# Fitting a nanobody to a YpeB-like protein

One leucine, set in a loop of our target, is where several side chains of the starting nanobody meet. The target is a YpeB-like protein with protease inhibitory function from Pseudoroseicyclus aestuarii, possibly a single domain of it.

Target sequence: MVIVMSKPAAPLLHRLAPAGLALGLLLAAAPASAACYADYKAKQDDPLRLHYGVAEISGACERGNAEAQLRQRLADAGWNLLNVLGLFDDSGLEERRDSAGEFYLRF

Starting nanobody: QVQLQESGGGLVQAGGSLRLSCAASGNFGSDDLSGWYRQAPGKEREFVASIYNEVETSYADSVKGRFTISRDNAKNTVYLQMNSLKPEDTAVYYCAVLRMLSYGGFGPKYYWGQGTQVTVSS

Backbone model:
């Protein structure tokens, strides 16, 4: 006489975690301001070098701010800023990528 | 295309002065970097001075206080005023212009003059 012992199958409780509600509210944050980029020229004198680059600018998207930031950031890397050429948003990045080369968003 | 012609070199006694000129074909662009380099026999070409946008100048330590770079846009000419010359300043002096298009162009274009001899006798 074989006694068949079956475990009572506990119902699989699907825990409904409300975690998704909090994440939904966080995604309703206000849109961020458009990013600011500048293209520029910089030099070294000995040896003689010149490069064209693209960099992201923090804060006000204005020439004076871009010049101040890039002068410092480039100087820290051993380059002297010559000129900020223009300011632009994300839509200007792709057309400048190949020209900037290794100096694309590097500094 | 830029073509450069140096002039003003020569033989001078130590303590003397010379003024080098570098005339460029066509007008300088506002973004052109202009400079002077020199090469003594058996040595590498070395930086002397540069000027950007008529006002931003740089000098090698060995010439600071003795040499002055300047630019005259009306004459399309870059100058190097050399004072208190020493025998160590003896070299061929080359004018250089670096021109770079913004995006959509190739890398920088380097234009060099043929050089002018400066000889400083002791």

Every structure and every effect on binding here comes from computation, not measurement. Each trial swaps binder residues in the parent, the best design so far. Numbering is sequential along each chain, with no antibody scheme.

## 1. Position 110

We begin in CDR3 with tyrosine 110 to glutamate. The tyrosine rests on that leucine, the target's Leu48.

The variant is predicted to bind more strongly and becomes the parent. Glutamate only grazes Leu48, and binder Met100 loses its packing on target Lys41, so the contacts don't explain the gain.

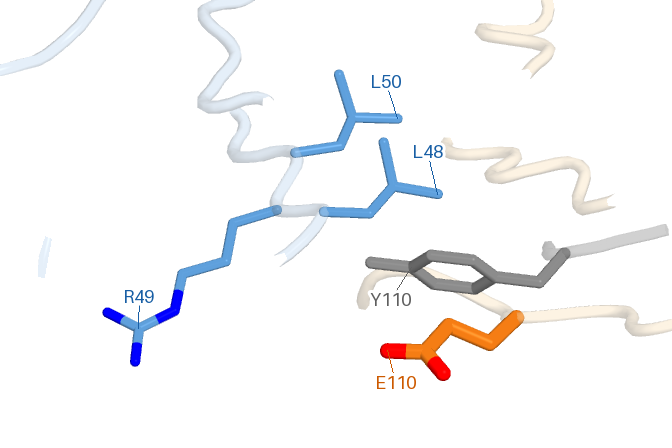
Tyrosine 110 to glutamate near Leu48, Arg49 and Leu50, with old side chains gray, new ones orange and target residues blue. Dashes in these pictures mark polar contacts in a single prediction; the text follows the consensus of the predictions, so the two can differ.

## 2. Positions 58 and 102

Next come serine 58 to histidine in CDR2 and serine 102 to alanine in CDR3. Ser58 hydrogen-bonds to target Lys43, while Ser102 brushes the target lightly.

The pair seems to diminish predicted affinity, and the parent stays. Histidine loses the hydrogen bond, alanine makes no lasting contact, and binder Met100 loses a backbone bond to target Lys41. The missing bonds may be the cost.

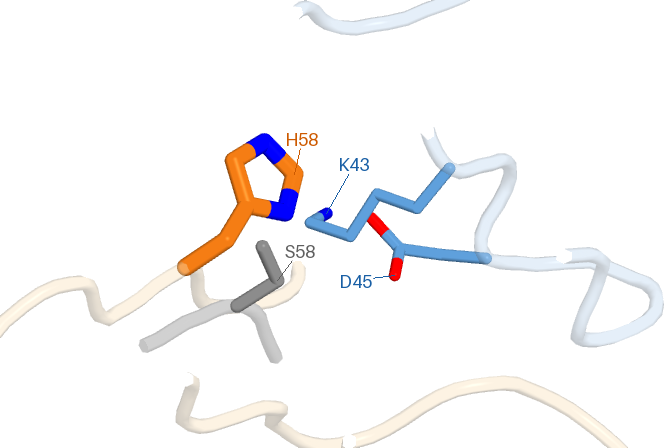
Serine 58 to histidine beside target Lys43 and Asp45.

## 3. Positions 56 and 108

Now take glutamate 56 to asparagine in CDR2 and proline 108 to isoleucine in CDR3. The old residues graze target Leu82 and Leu50, respectively.

These swaps make a better predicted binder, and both carry forward. Asn56 stays peripheral, but Ile108 packs against Leu50. That hydrophobic contact may help offset binder Tyr103 letting go of target Glu95, though neither swap is tested alone.

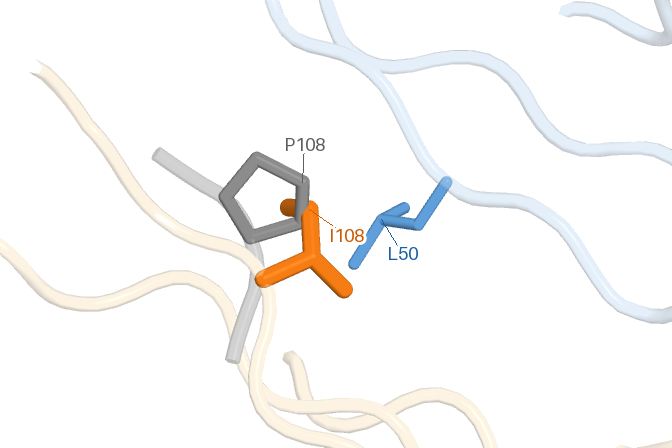
Proline 108 to isoleucine beside target Leu50.

## 4. Position 31

In CDR1 we try aspartate 31 to glutamate. The aspartate forms a salt bridge with target Lys41.

Predicted affinity comes out level, so the parent stays. Glutamate makes the same bridge, which apparently tolerates a longer acid.

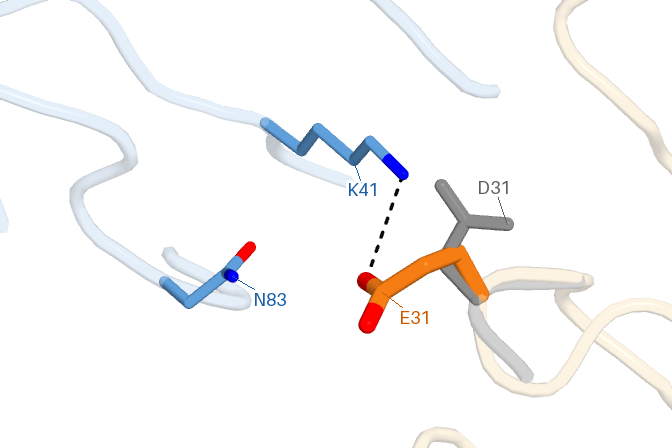
Aspartate 31 to glutamate near target Lys41 and Asn83, with the old binder laid onto the new pose.

## 5. Positions 33 and 52

This trial combines leucine 33 to glycine in CDR1 with tyrosine 52 to aspartate in CDR2. The leucine lies against target Lys43 and Leu48, the tyrosine against Leu82 and Asn83.

The variant is predicted to bind far less strongly and is dropped. No reliable bound arrangement emerges. Removing two packing side chains at once probably leaves too little support.

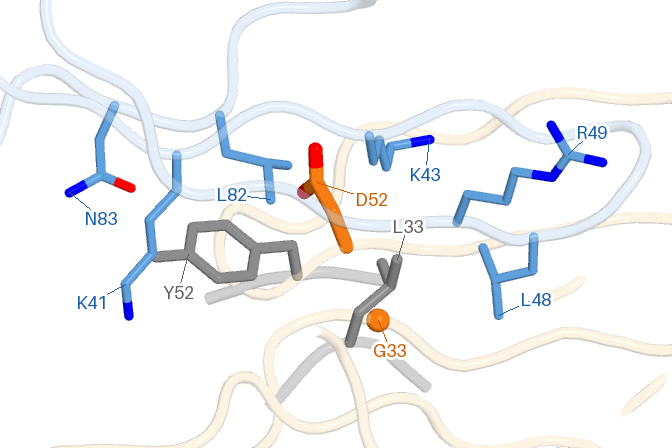
Leucine 33 to glycine and tyrosine 52 to aspartate, with target Lys43, Leu48, Leu82 and Asn83.

## 6. Position 98

Consider leucine 98 to proline in CDR3. The leucine spans target Leu48, Arg49 and Leu50.

The swap seems to cut predicted affinity sharply, and we discard it. Proline reaches only Leu48, and its rigid ring may also distort the loop.

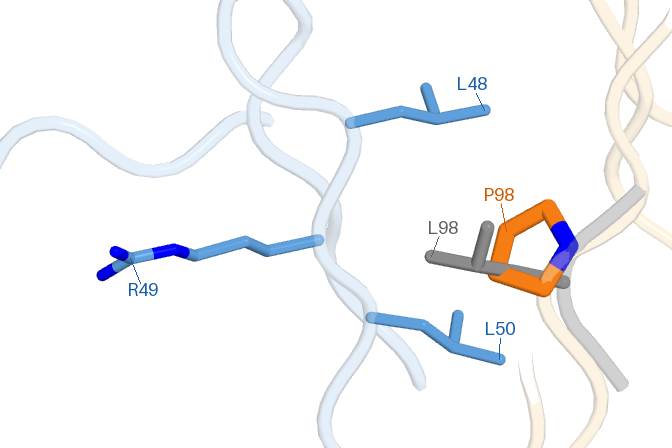
Leucine 98 to proline against target Leu48, Arg49 and Leu50.

## 7. Positions 33 and 96

Here we have leucine 33 to methionine and, at the base of CDR3, alanine 96 to glycine. Leu33 sits on target Lys43 and Leu48, and Ala96 just reaches Leu48.

Relative to the parent, this is a poorer predicted binder, so neither swap stays. Methionine keeps both partners, while glycine has no stable contact. Added flexibility at either position could be responsible.

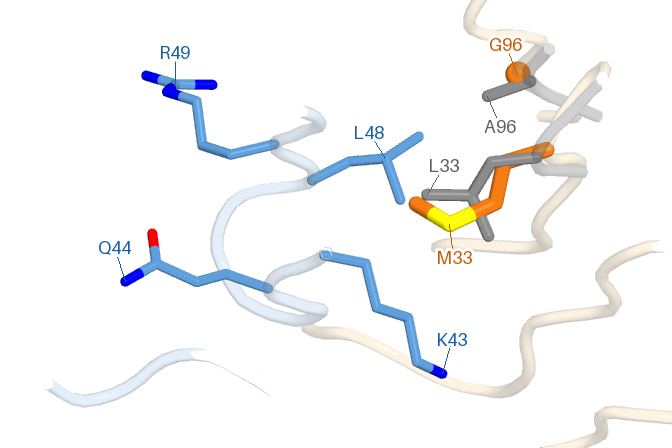
Leucine 33 to methionine and alanine 96 to glycine near target Lys43 and Leu48.

## 8. Position 33

Now try leucine 33 to tryptophan alone, at the same contact with target Lys43 and Leu48.

Predicted affinity falls steeply, and leucine stays. Tryptophan adds packing on target Leu82, but binder Ser50 loses its hydrogen bond to target Asp45. The large ring probably crowds its neighbors.

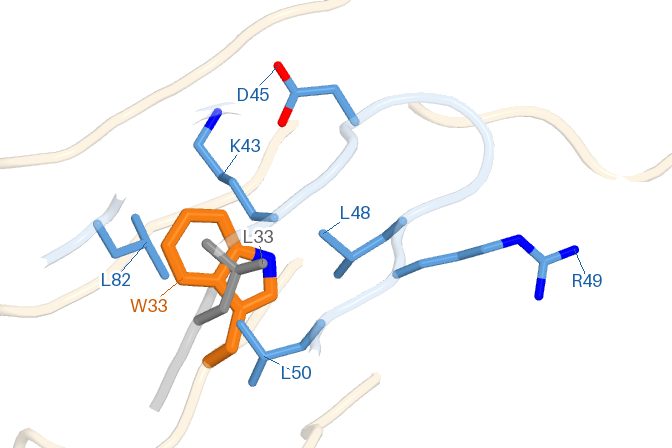
Leucine 33 to tryptophan among target Lys43, Asp45, Leu48 and Leu82.

## 9. Positions 33 and 106

Leucine 33 to methionine returns, with phenylalanine 106 to tryptophan in CDR3. Leu33 contacts target Lys43 and Leu48, and Phe106 skims Ser99.

The variant is expected to bind less strongly and is set aside. Trp106 finds no lasting partner, and framework Tyr37 loses a hydrogen bond to the target's Leu48 backbone. Methionine appears in both this trial and trial 7, hinting that leucine's branched shape fits better.

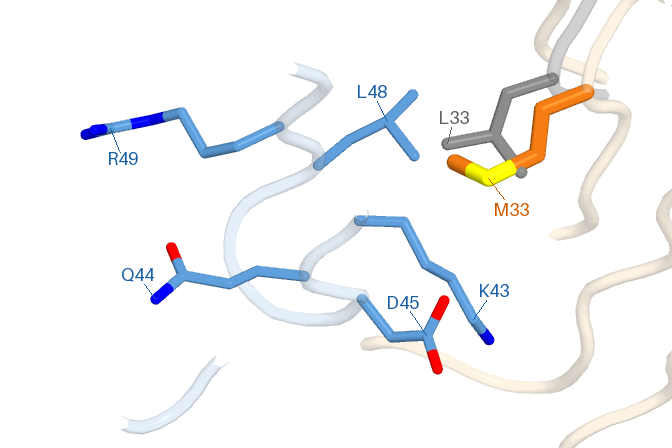
Leucine 33 to methionine near target Lys43, Asp45 and Leu48.

## 10. Positions 100 and 106

Within CDR3 we pair methionine 100 to tryptophan with phenylalanine 106 to asparagine. Met100 lies across target Lys41, Leu50, His51 and Tyr52, while Phe106 only skims Ser99.

The pair seems to enhance predicted affinity and gives us a new parent. Trp100 trades Tyr52 for Leu82. Asn106 packs on Tyr52 and hydrogen-bonds to the target backbone at Tyr52, Ser99 and Ala100. A broad ring and a small amide plausibly each suit their patch.

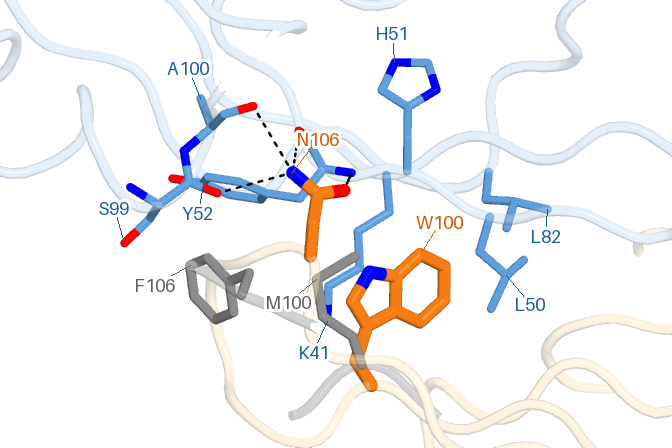
Methionine 100 to tryptophan and phenylalanine 106 to asparagine, with target Lys41, Leu50, Tyr52, Leu82, Ser99 and Ala100.

## 11. Position 104

Staying in CDR3, take glycine 104 to arginine. The glycine makes only glancing contact with target Tyr52 and Ser99.

Arginine makes a better predicted binder and is kept. It forms salt bridges with target Asp39 and Glu95 and packs on Tyr52 and Arg96. Reaching both acids likely outweighs the nearby positive charge of Arg96.

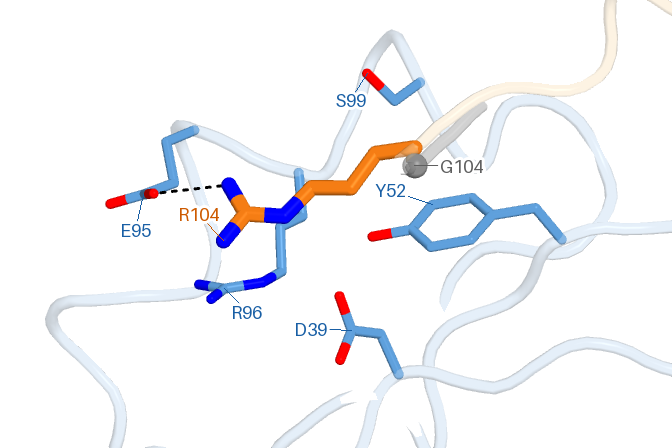
Glycine 104 to arginine among target Asp39, Tyr52, Glu95 and Arg96.

## 12. Positions 52 and 106

Next are tyrosine 52 to glycine and asparagine 106 to aspartate. Binder Tyr52 covers target Leu82 and Asn83. Asn106 bonds to the target backbone at Tyr52, Ser99 and Ala100.

Predicted affinity drops heavily, and the parent stands. Glycine scarcely reaches Leu82, aspartate bonds only to Ser99, and binder Arg104 loses its bridge to target Asp39. Aspartate lacks the amide's hydrogen-bond donor, which may matter alongside the missing ring.

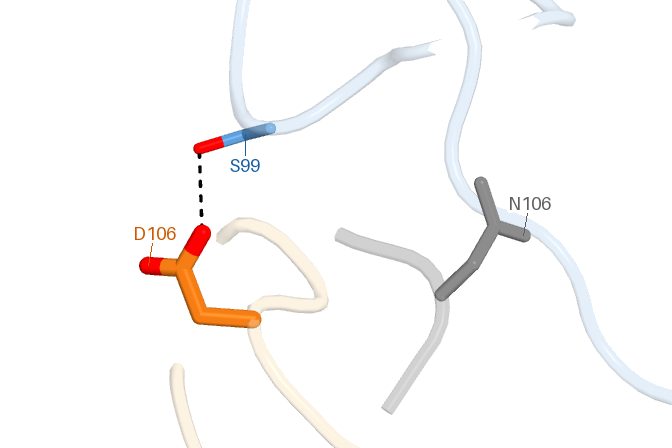
Asparagine 106 to aspartate near target Ser99, with the old binder laid onto the new pose.

## 13. Positions 31 and 56

We turn to aspartate 31 to tryptophan and asparagine 56 to threonine. Asp31 pairs with target Lys41, and Asn56 brushes Leu81 and Leu82.

The variant is predicted to bind about as strongly as the parent, which we retain. Neither new residue holds a contact, though binder Tyr52 gains a hydrogen bond to target Asn83. The salt bridge appears dispensable, or its loss is offset.

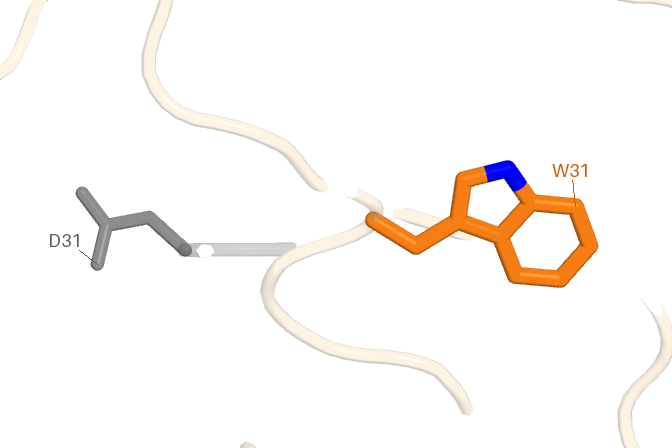
Aspartate 31 to tryptophan, with the old binder laid onto the new pose and no target residue close enough to draw.

## 14. Positions 58 and 100

Now come serine 58 to aspartate and tryptophan 100 to glutamate. Ser58 bonds to target Lys43, and Trp100 covers Lys41, Leu50, His51 and Leu82.

The pair seems to diminish predicted affinity greatly and is dropped. Asp58 forms a salt bridge with Lys43, and Glu100 with Lys41. But the ring's packing is gone, and Asp58 sits near the target's negative Asp45. Those costs probably exceed what the bridges repay.

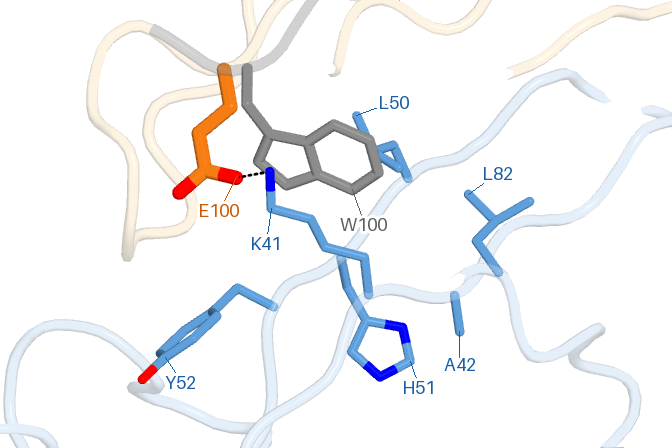
Tryptophan 100 to glutamate near target Lys41, Leu50, His51 and Leu82.

## 15. Position 100

Take tryptophan 100 to methionine alone, restoring the original residue where the ring meets target Lys41, Leu50, His51 and Leu82.

This makes a poorer predicted binder, so tryptophan stays. Methionine packs only on target Tyr52. The single swap shows that tryptophan itself helps in this parent, probably by covering more surface.

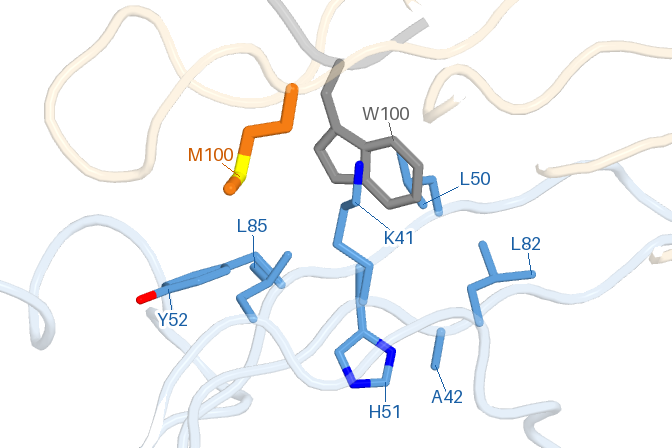
Tryptophan 100 to methionine near target Lys41, Leu50, His51, Tyr52 and Leu82.

## 16. Positions 100 and 103

We try tryptophan 100 to phenylalanine with tyrosine 103 to arginine, both in CDR3. Trp100 covers that same patch. Tyr103 packs on target Leu85 and makes a backbone hydrogen bond to Lys41.

Predicted affinity holds roughly steady, and the parent remains. Phenylalanine keeps all the ring's partners except Leu82, and arginine preserves both of tyrosine's contacts, which likely explains the tie.

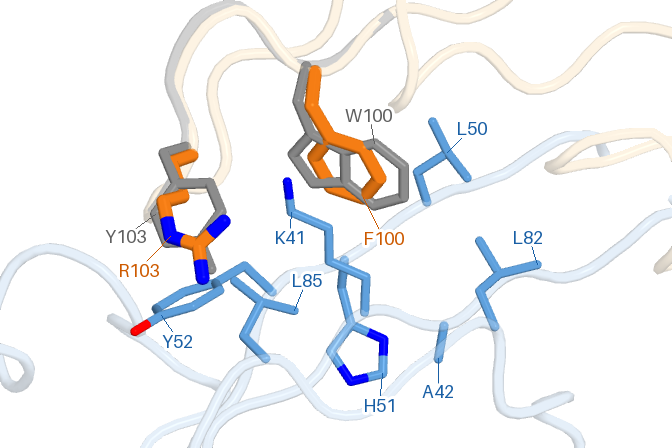
Tryptophan 100 to phenylalanine and tyrosine 103 to arginine, with target Lys41, Leu50, His51 and Leu85.

## What this target wants

The best design is the one from trial 11, carrying Asn56, Trp100, Arg104, Asn106, Ile108 and Glu110. It is predicted to bind far better than the start, with a confidently modelled interface.

Final nanobody: QVQLQESGGGLVQAGGSLRLSCAASGNFGSDDLSGWYRQAPGKEREFVASIYNEVNTSYADSVKGRFTISRDNAKNTVYLQMNSLKPEDTAVYYCAVLRWLSYRGNGIKEYWGQGTQVTVSS

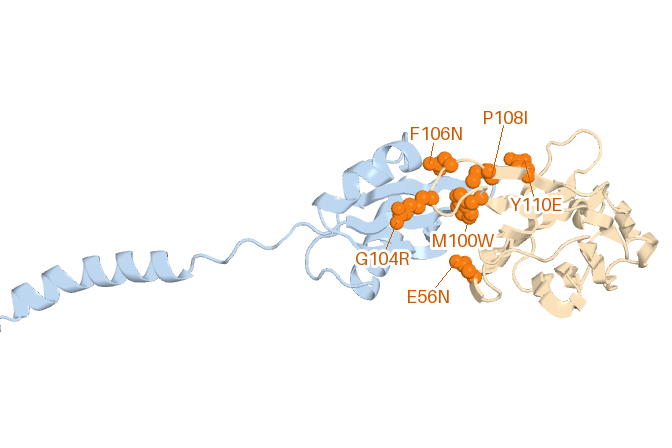
The final complex, with the target pale blue, the binder pale orange and side chains that differ from the start as orange spheres.

The predictions favor hydrophobic cover for target Leu48 and Leu50, supplied by binder Leu33, Leu98 and Ile108. They favor an aromatic ring at binder position 100, across target Lys41, Leu50 and His51, and keeping binder Tyr52 against target Leu82.

Around that core, they favor arginine at 104 to reach target Asp39 and Glu95, and asparagine at 106 to bond with the target backbone. Binder Ser50 and Ser58 offer small hydroxyls to target Asp45 and Lys43, while framework Tyr37 and Phe47 hold the target's loop. Binder positions 31, 56 and 103 look more forgiving.

The predictions argue against tryptophan at 33, proline at 98 and methionine at 100. Combinations that strip the ring from binder position 52 or 100 also fare badly, even when new salt bridges form.